# Fitting a nanobody to a DUF493 domain

A tryptophan sits on a strand of this small target, with tyrosine, leucine and methionine side chains sharing the same binding site. Such residues offer a binder hydrophobic surface, while the site's arginines, aspartate and histidine offer polar partners. The target is a DUF493 domain-containing protein from an uncultured Victivallis species, and the binder is a 118-residue nanobody.

Target sequence: MSEEPMKIRGEELKFPVDWEYRIIVDAAREENVRKEVEGCLRSHGISPTIHEGLHSGGGKYRTLKVPVTLLDRGMMDSLSADLAKIEGVKFLL

Starting nanobody: EVQLQASGGGLVQPGGSLRLSCAASGITLSSYHVSWYRQAPGKQREVVATIDVGGITLYQDSVEGRFTISRDMAKNTVYLQMNSLKPEDTAVYFCNAQDADRIGLQYWGQGTQVTVSS

Backbone model:
Amino acid sequence: MSEEPMKIRGEELKFPVDWEYRIIVDAAREENVRKEVEGCLRSHGISPTIHEGLHSGGGKYRTLKVPVTLLDRGMMDSLSADLAKIEGVKFLL
Amino acid sequence: EVQLQASGGGLVQPGGSLRLSCAASGITLSSYHVSWYRQAPGKQREVVATIDVGGITLYQDSVEGRFTISRDMAKNTVYLQMNSLKPEDTAVYFCNAQDADRIGLQYWGQGTQVTVSS
Repeated sequence: MSEEPMKIRGEELKFPVDWEYRIIVDAAREENVRKEVEGCLRSHGISPTIHEGLHSGGGKYRTLKVPVTLLDRGMMDSLSADLAKIEGVKFLL
Repeated sequence: EVQLQASGGGLVQPGGSLRLSCAASGITLSSYHVSWYRQAPGKQREVVATIDVGGITLYQDSVEGRFTISRDMAKNTVYLQMNSLKPEDTAVYFCNAQDADRIGLQYWGQGTQVTVSS
């Protein structure tokens, strides 16, 4: 009971890490973006797993949830850059 | 020092409303994707709403139409307006801010308890 209230600072990730990308996409492009994400994951040696995530109230945007195990920062940066380049991706979380 | 201060939880009757606040210091929330997560006893933490750096709002199916995420840039605060509350909304609610430019850099707020008693 002597513990101070926890003060949370921004932290660098400790690798390897189980990360879940949340990829915000135009709903109209979701099927094509899903296919591109699958190809991107396979090109990085990752078996694709993609789940539905949050969506916008108007239905214009959807989120694809993509759990991956990232071995180091270089892998994270490389995969993130490739995912962010996919046409129809608004933001990568 | 960065702090996210989550507040506004409480005990409400089913159908009631609460507004949660996530006030930030040490960072400017307009440069961050901000999410509300919740964790019920014995369950995994789950994201319920997000407002991205560009202002796009996103919701879990179970809260869409009932919850509204918004931000006040002048107060450096993100809100979660929770209407039509149900017993299954009972959980500890956490806010999370993720840097828009450096993936993986994030901050967590302390939890605020929401209890909807039937």

Residues are numbered sequentially along each chain, not by an antibody scheme. All structures and binding outcomes here are computational estimates, and none has been measured.

In the starting model, the nanobody's CDR3 loop lies against the target's Trp19, Met76 and Arg73. CDR2 covers the target's Ile24, Phe91 and the stretch around His55, while the binder's Ser35 and Thr50 hydrogen-bond to the target's Arg22. Every substitution below is in the nanobody, and each variant is built on, and compared with, the best design so far.

## Thr50Tyr, Leu58Ile and Ile103Leu

Together, Thr50Tyr, Leu58Ile and Ile103Leu underperform badly in silico. In the starting design, Thr50 bonds to the target's Arg22, Leu58 spreads over its Ile24 and residues 54 to 56, and Ile103 rests against its Trp19. The variant cannot be placed reliably on the target, so there are no new contacts to compare. The starting design stays.

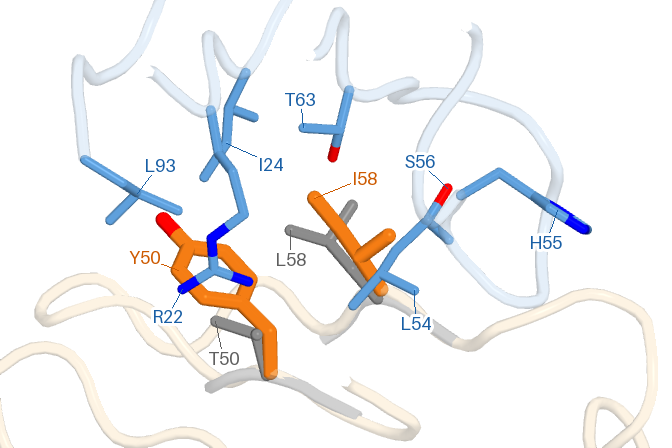
Leu58Ile and Thr50Tyr laid onto the earlier pose near the target's Arg22, Ile24 and His55, with old side chains gray, new ones orange and target residues blue. Throughout, dashed lines are the polar contacts of just the one model drawn; a bond that most other predictions lack is treated as absent in the text.

## Asp52Lys, Thr57Leu and Gly104Lys

The combination of Asp52Lys, Thr57Leu and Gly104Lys is predicted to bind far worse and is dropped. Asp52 lies against the target's Ile24 and Phe91, Thr57 grazes its His55 region, and Gly104 sits close to its Trp19 and Met76. Both lysines would bring charge into hydrophobic surroundings, which may be costly, but no dependable pose emerges to test that idea.

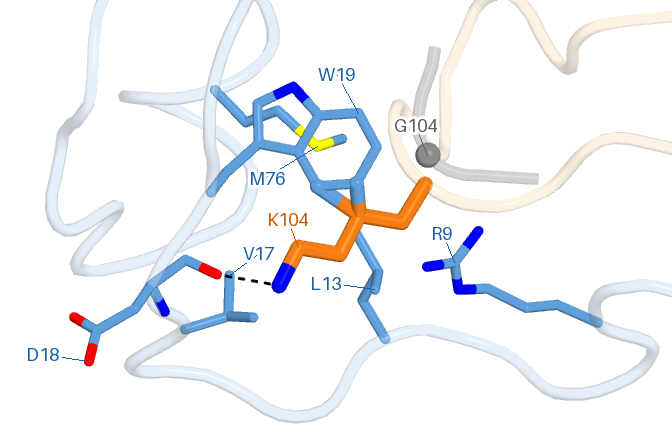
Gly104Lys with the target's Leu13, Val17, Trp19 and Met76.

## Asp52Leu, Asp101Arg and Ile103Val

With Asp52Leu, Asp101Arg and Ile103Val, the nanobody outperforms the starting design in silico, and all three are carried forward. Leu52 keeps the aspartate's contacts with the target's Ile24 and Phe91 and also reaches Leu93, a sensible match of nonpolar surfaces.

Val103 in CDR3 is smaller than isoleucine, yet it adds the target's Tyr21 and Leu93 to its packing against Trp19, Met76 and Leu92. Position 101 has no lasting contact before or after, and the binder's Leu58 lets go of the target's Tyr61. Better hydrophobic fit is a plausible explanation, though no single substitution can take the credit.

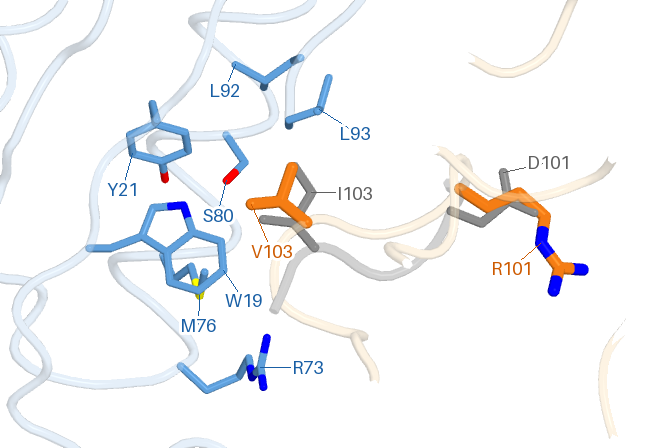
Ile103Val and Asp101Arg with the target's Trp19, Tyr21, Met76, Leu92 and Leu93.

## Asp99Phe

Asp99Phe is predicted to be beneficial and joins the best design so far. Neither side chain at this CDR3 position touches the target consistently, and the binder's Val103 even loses contact with the target's Met76. The contacts do not explain the gain, although an effect on the loop's shape is possible.

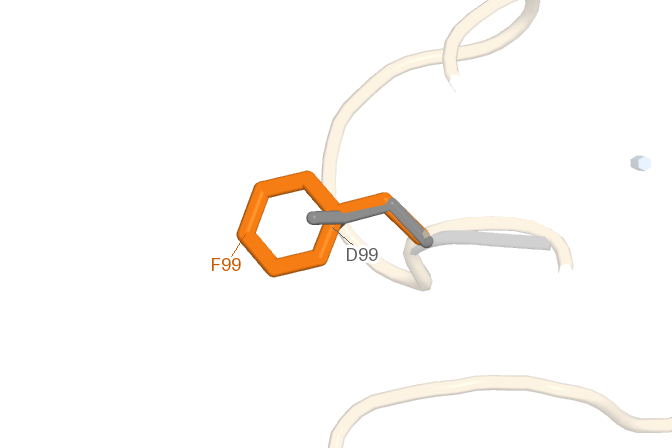
Asp99Phe, with no target residue near enough to draw.

## Ser35Thr, Gly104Tyr and Gln106Tyr

The variant carrying Ser35Thr, Gly104Tyr and Gln106Tyr ranks far lower and is set aside. Thr35 preserves the bond to the target's Arg22. Tyr104 packs where glycine only brushed, and it hydrogen-bonds to the target's Arg73 and Asp77.

Those additions come with losses. The binder's Arg102 gives up the salt bridge it has by now formed with the target's Asp77, and Val103 loses its backbone hydrogen bond to the target's Arg73. Tyr106 still meets the target's Trp19 but lacks the glutamine's backbone pairing with Glu11. The new rings may displace a loop that was already well seated.

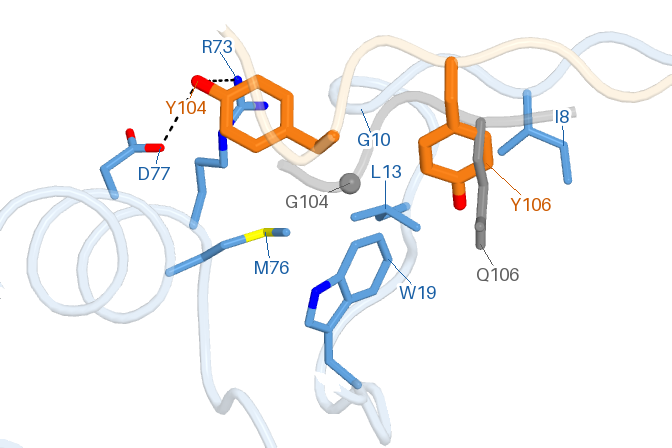
Gly104Tyr and Gln106Tyr with the target's Ile8, Trp19, Arg73, Met76 and Asp77.

## Leu52Trp, Gln106His and Tyr107Asn

Leu52Trp, Gln106His and Tyr107Asn make the nanobody much less likely to bind, by the model, and are not kept. Trp52 retains the target's Ile24 and Phe91 but trades Leu93 for Lys90. His106 preserves the glutamine's contacts. Asn107 only skims the loop that tyrosine covered, the target's Ile8 to Gly10. Poorer packing at 52 or 107 could be responsible.

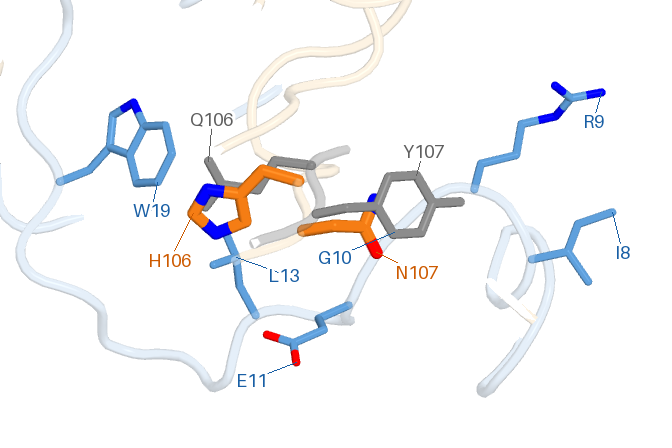
Gln106His and Tyr107Asn with the target's Ile8, Arg9, Gly10, Glu11 and Trp19.

## Gln98Val

On its own, Gln98Val is predicted to be strongly deleterious, so glutamine stays. Gln98 in CDR3 reaches the target's Leu93, while the shorter valine makes no steady contact. Further along the loop, Val103 loses its backbone bond to the target's Arg73 and Gln106 loses its pairing with the target's Glu11, although the binder's Trp108 gains a contact with the target's Ile8. The glutamine seems to help position CDR3 as a whole.

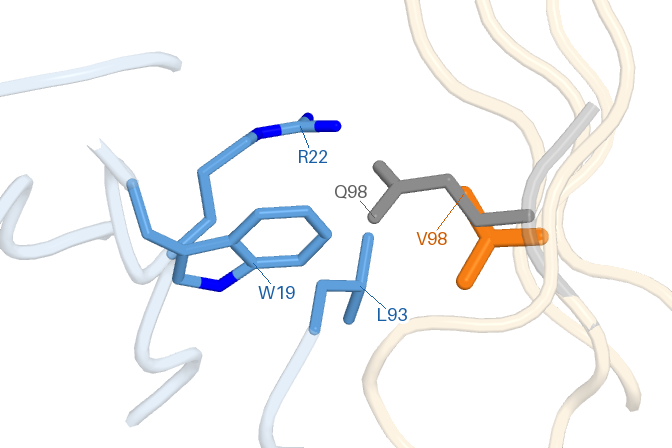
Gln98Val with the target's Trp19, Arg22 and Leu93.

## Leu52Arg, Leu58Gly and Tyr59Asn

Changing CDR2 with Leu52Arg, Leu58Gly and Tyr59Asn gives a variant that ranks far lower and is discarded. It has no trustworthy pose. Arginine puts a charge where Leu52 met the target's Ile24, Phe91 and Leu93, and glycine removes the side chain that covered Ile24 and Leu54. Either could plausibly hurt, as could replacing Tyr59, whose backbone pairs with the target's His55.

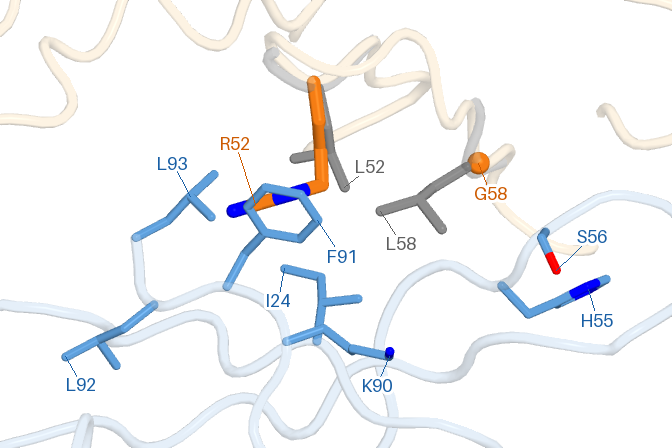
Leu52Arg and Leu58Gly laid onto the earlier pose, with the target's Ile24, His55, Phe91 and Leu93.

## Gly104Ile

Gly104Ile underperforms by a wide margin in silico, and glycine is retained. Isoleucine packs against the target's Leu13, Trp19 and Met76, which looks attractive on chemistry alone. But the binder's Arg102 loses the target's Asp77, and Val103 loses both its backbone bond to Arg73 and its packing on Ser80 in the target's helix. With only one substitution made, the likely reading is that a side chain here pushes its neighbours out of place.

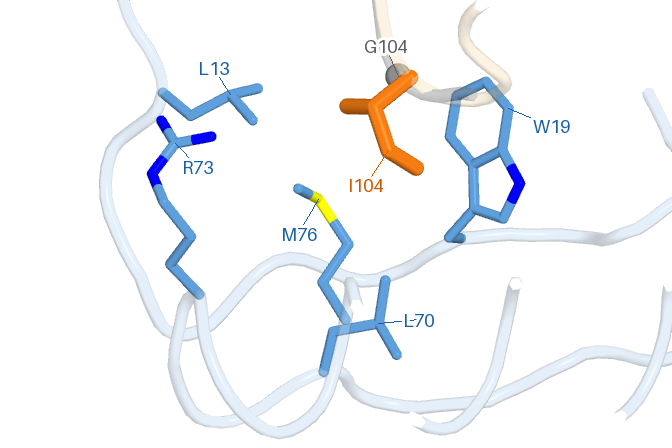
Gly104Ile with the target's Leu13, Trp19, Arg73 and Met76.

## Leu52Tyr, Tyr59Asn and Gly104Val

The model predicts much worse binding for Leu52Tyr, Tyr59Asn and Gly104Val, and none is adopted. Tyr52 no longer packs against the target's Ile24, Asn59 pairs its backbone with the target's Gly57 instead of His55, and Val104 presses on the target's Leu13, Val17, Trp19 and Met76.

The nanobody also shifts. Its Ser35 and Val47 release the target's Arg22, which bonds to the binder's Tyr37 instead. The new contacts apparently do not compensate for the old arrangement.

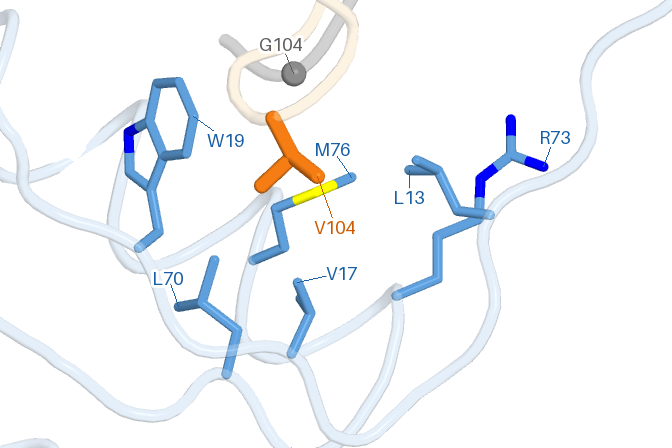
Gly104Val with the target's Leu13, Val17, Trp19 and Met76.

## Thr50Gln, Ile56Val and Leu58Met

A CDR2 bearing Thr50Gln, Ile56Val and Leu58Met ranks well below the best design so far, which stands. Gln50 does not reproduce the threonine's hydrogen bond to the target's Arg22. Val56 still meets the target's Tyr61, and Met58 extends the leucine's reach to the target's Tyr61 and Arg62. Meanwhile, the binder's Val47 loses the target's Arg22 and Leu52 loses the target's Leu93. Longer side chains may fit awkwardly here, but the cause is not isolated.

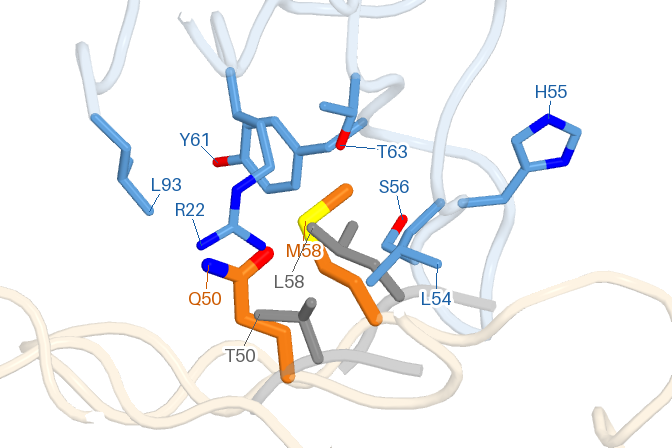
Leu58Met and Thr50Gln with the target's Arg22, Leu54, His55 and Tyr61.

## Ser35Gln, Val103Phe and Gly104Ile

Ser35Gln, Val103Phe and Gly104Ile are jointly predicted to be highly deleterious and go no further. Gln35 still bonds to the target's Arg22. Phe103 keeps the target's Trp19, Tyr21 and Leu93 but lacks the valine's contacts with Ser80, Leu92 and Arg73. Ile104 packs as it did alone, and the binder's Arg102 again loses its salt bridge. Gly104Ile could account for the drop by itself, so this says little about the other two.

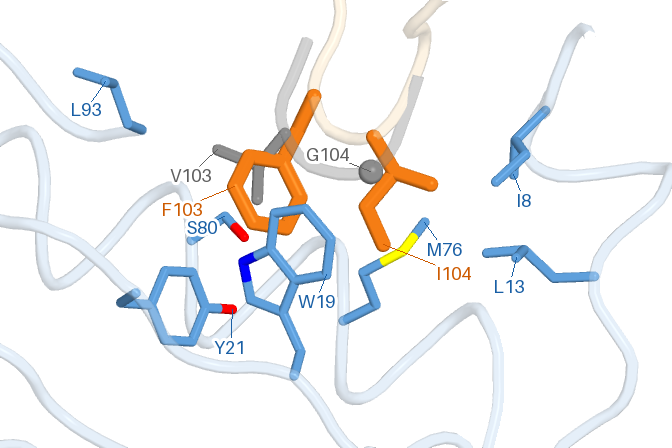
Val103Phe and Gly104Ile with the target's Leu13, Trp19, Tyr21, Met76 and Leu93.

## Val53Thr

Val53Thr is predicted to be neutral, and valine remains. At this stage, the CDR2 residue only grazes the target's Phe91, and the similarly shaped threonine does the same. So light a contact probably cares little whether it involves a methyl or a hydroxyl.

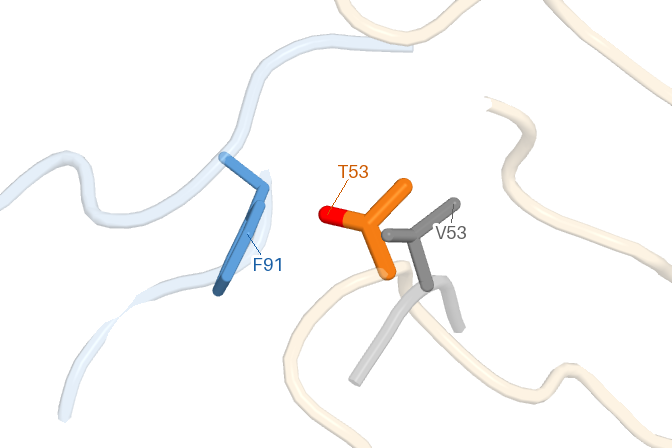
Val53Thr with the target's Phe91.

## Thr50Leu, Tyr59Phe and Tyr107Met

Thr50Leu, Tyr59Phe and Tyr107Met rank about level with the best design so far and are not carried forward. Leu50 swaps the bond to the target's Arg22 for packing on Leu93. Phe59 keeps the backbone pairing with the target's His55, which needs no tyrosine hydroxyl. Met107 covers the target's Gly10 but not Ile8 or Arg9.

The binder's Val47 and Leu52 lose the same contacts as in the Thr50Gln variant. Those losses, and that of the Thr50 hydrogen bond, therefore seem tolerable in at least one setting.

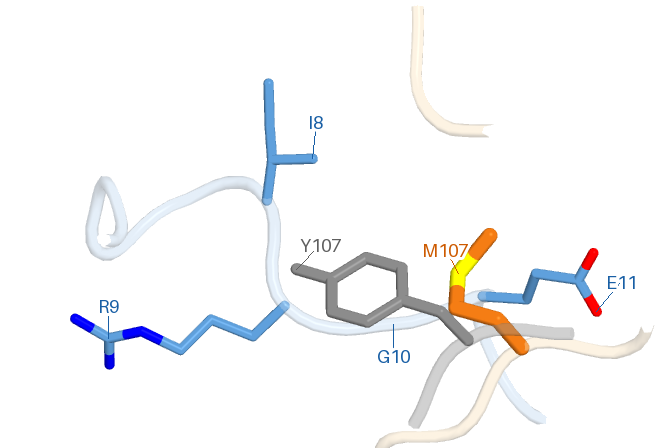
Tyr107Met with the target's Ile8, Arg9, Gly10 and Glu11.

## Ile56Phe, Tyr59Leu and Gly104Asn

With Ile56Phe, Tyr59Leu and Gly104Asn, binding is far less likely, by the model, and the variant is dropped. Phe56 keeps the target's Tyr61 and adds Lys60, and Leu59 maintains the backbone pairing with the target's His55. Asn104 leans on the target's Met76. The pose moves, and the binder's Arg102 and Val103 lose their hold on the target's Asp77, Arg73 and Ser80. The resemblance to Gly104Ile makes position 104 the main suspect.

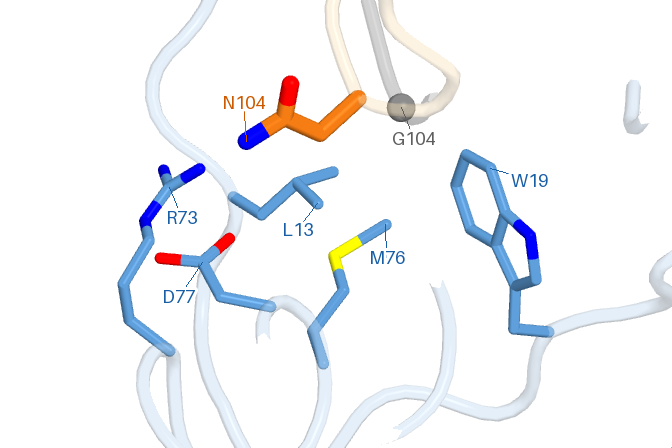
Gly104Asn with the target's Trp19, Arg73, Met76 and Asp77.

## Thr28Ser, Ala100Ser and Leu105Val

The trio of Thr28Ser, Ala100Ser and Leu105Val is predicted to bind better and becomes the best design so far. Position 28 in CDR1 and position 100 in CDR3 make no persistent target contact in either form. Val105 rests on the target's Ile8, just as leucine did. Nothing in these contacts accounts for the improvement.

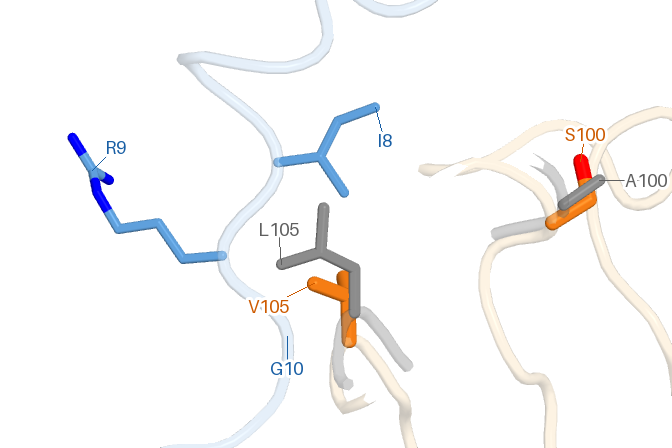
Leu105Val and Ala100Ser with the target's Ile8, Arg9 and Gly10.

## Gly104Ser

Gly104Ser ranks far lower, so glycine stays. Serine makes its own hydrogen bond to the target's Arg73 and packs against Met76. Yet the binder's Arg102 loses the target's Asp77, and Val103 loses the target's Arg73 and Ser80. Since a small polar residue disrupts the same contacts as isoleucine, the loop probably needs either the space glycine leaves or the backbone angles it allows.

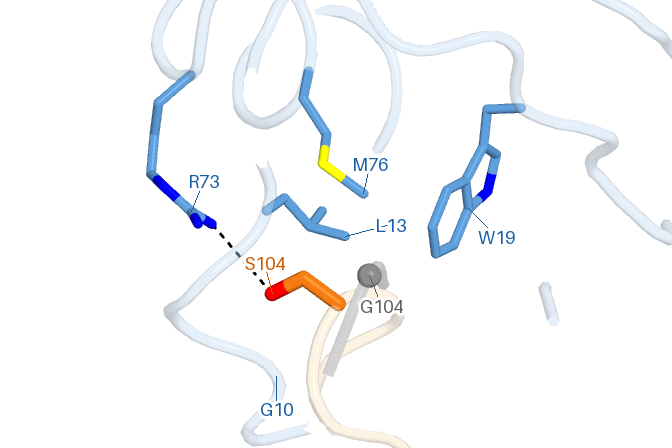
Gly104Ser with the target's Leu13, Trp19, Arg73 and Met76.

## Ser28Ala

Ser28Ala makes essentially no difference in silico, and serine is kept. Neither residue has a steady partner on the target, which fits a CDR1 position lying outside the interface.

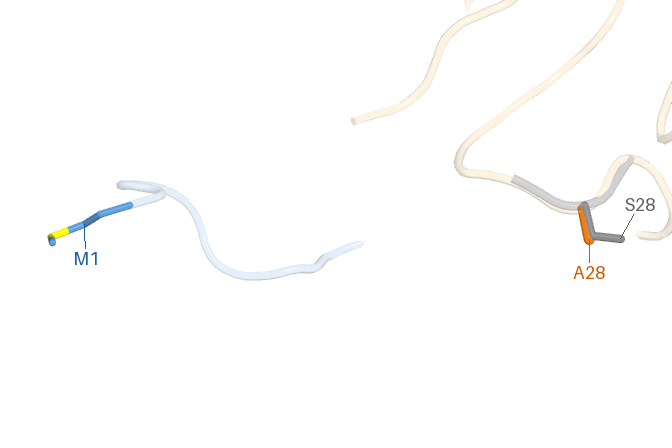
Ser28Ala with the target's Met1.

## Arg102Asn, Val103Pro and Val105Leu

Arg102Asn, Val103Pro and Val105Leu together underperform heavily in silico and are not retained. Asn102 removes a positive charge near the target's Arg73, but it also forfeits the salt bridge to Asp77. Pro103 keeps only the target's Leu92, giving up the packing around Trp19 and the backbone bond to Arg73. Leu105 fails to hold the target's Ile8, and the binder's Glu64 loses its bond to the target's His55. The tip of CDR3 appears to have lost most of its grip.

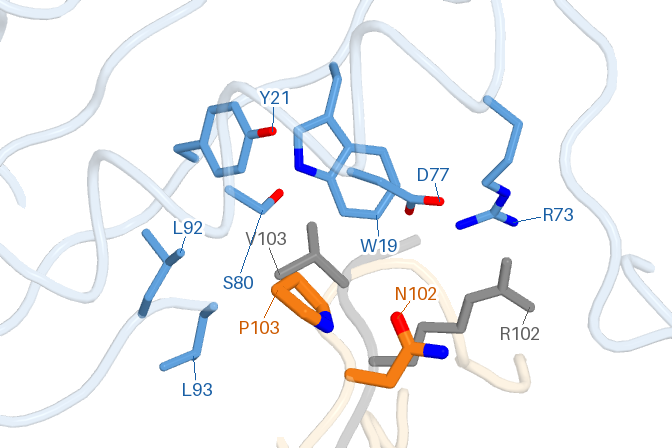
Val103Pro and Arg102Asn with the target's Trp19, Tyr21, Arg73, Asp77 and Leu92.

## What this target wants from a binder

The overall best design carries Thr28Ser, Asp52Leu, Asp99Phe, Ala100Ser, Asp101Arg, Ile103Val and Leu105Val. It is predicted to bind far better than the starting nanobody, and its interface is modelled with confidence.

Final sequence: EVQLQASGGGLVQPGGSLRLSCAASGISLSSYHVSWYRQAPGKQREVVATILVGGITLYQDSVEGRFTISRDMAKNTVYLQMNSLKPEDTAVYFCNAQFSRRVGVQYWGQGTQVTVSS

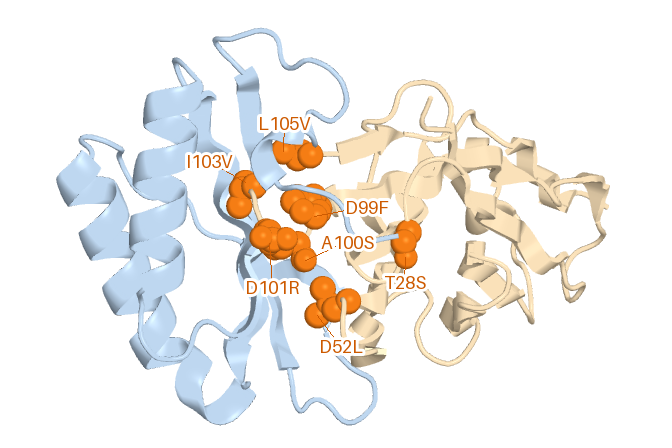
The final complex, with the target pale blue, the binder pale orange and side chains that differ from the start as orange spheres.

In CDR3, the predictions favor a compact hydrophobic residue at 103, with valine fitting among the target's Trp19, Tyr21, Ser80, Leu92 and Leu93. Beside it, Arg102 pairs with the target's Asp77. Single substitutions give the clearest guidance: keep Gly104 and Gln98, and prefer phenylalanine to aspartate at 99. The binder's Val105, Gln106, Tyr107 and Trp108 line the target's loop from Ile8 to Glu11, partly through backbone hydrogen bonds.

In CDR2, the predictions favor medium-sized aliphatic side chains, with Leu52 against the target's Ile24, Phe91 and Leu93, and Leu58 against its Ile24 and Leu54. That evidence is softer because these positions changed only in combinations. The binder's His33 and Ile56 add packing on the target's Phe91. Small hydroxyl residues at binder positions 35 and 50 meet the target's Arg22, although a variant with leucine at 50 holds its rank. The target's His55 bonds to the binder's Asp61, Glu64 and the backbone at 59. Positions 28 and 53 tolerate the conservative changes tried.

The predictions argue against any side chain at 104 and, less directly, against aromatic or positively charged residues at 52 and phenylalanine or proline at 103. Above all, they disfavor new contacts that come at the cost of CDR3's hold on the target's Arg73, Asp77 and Ser80.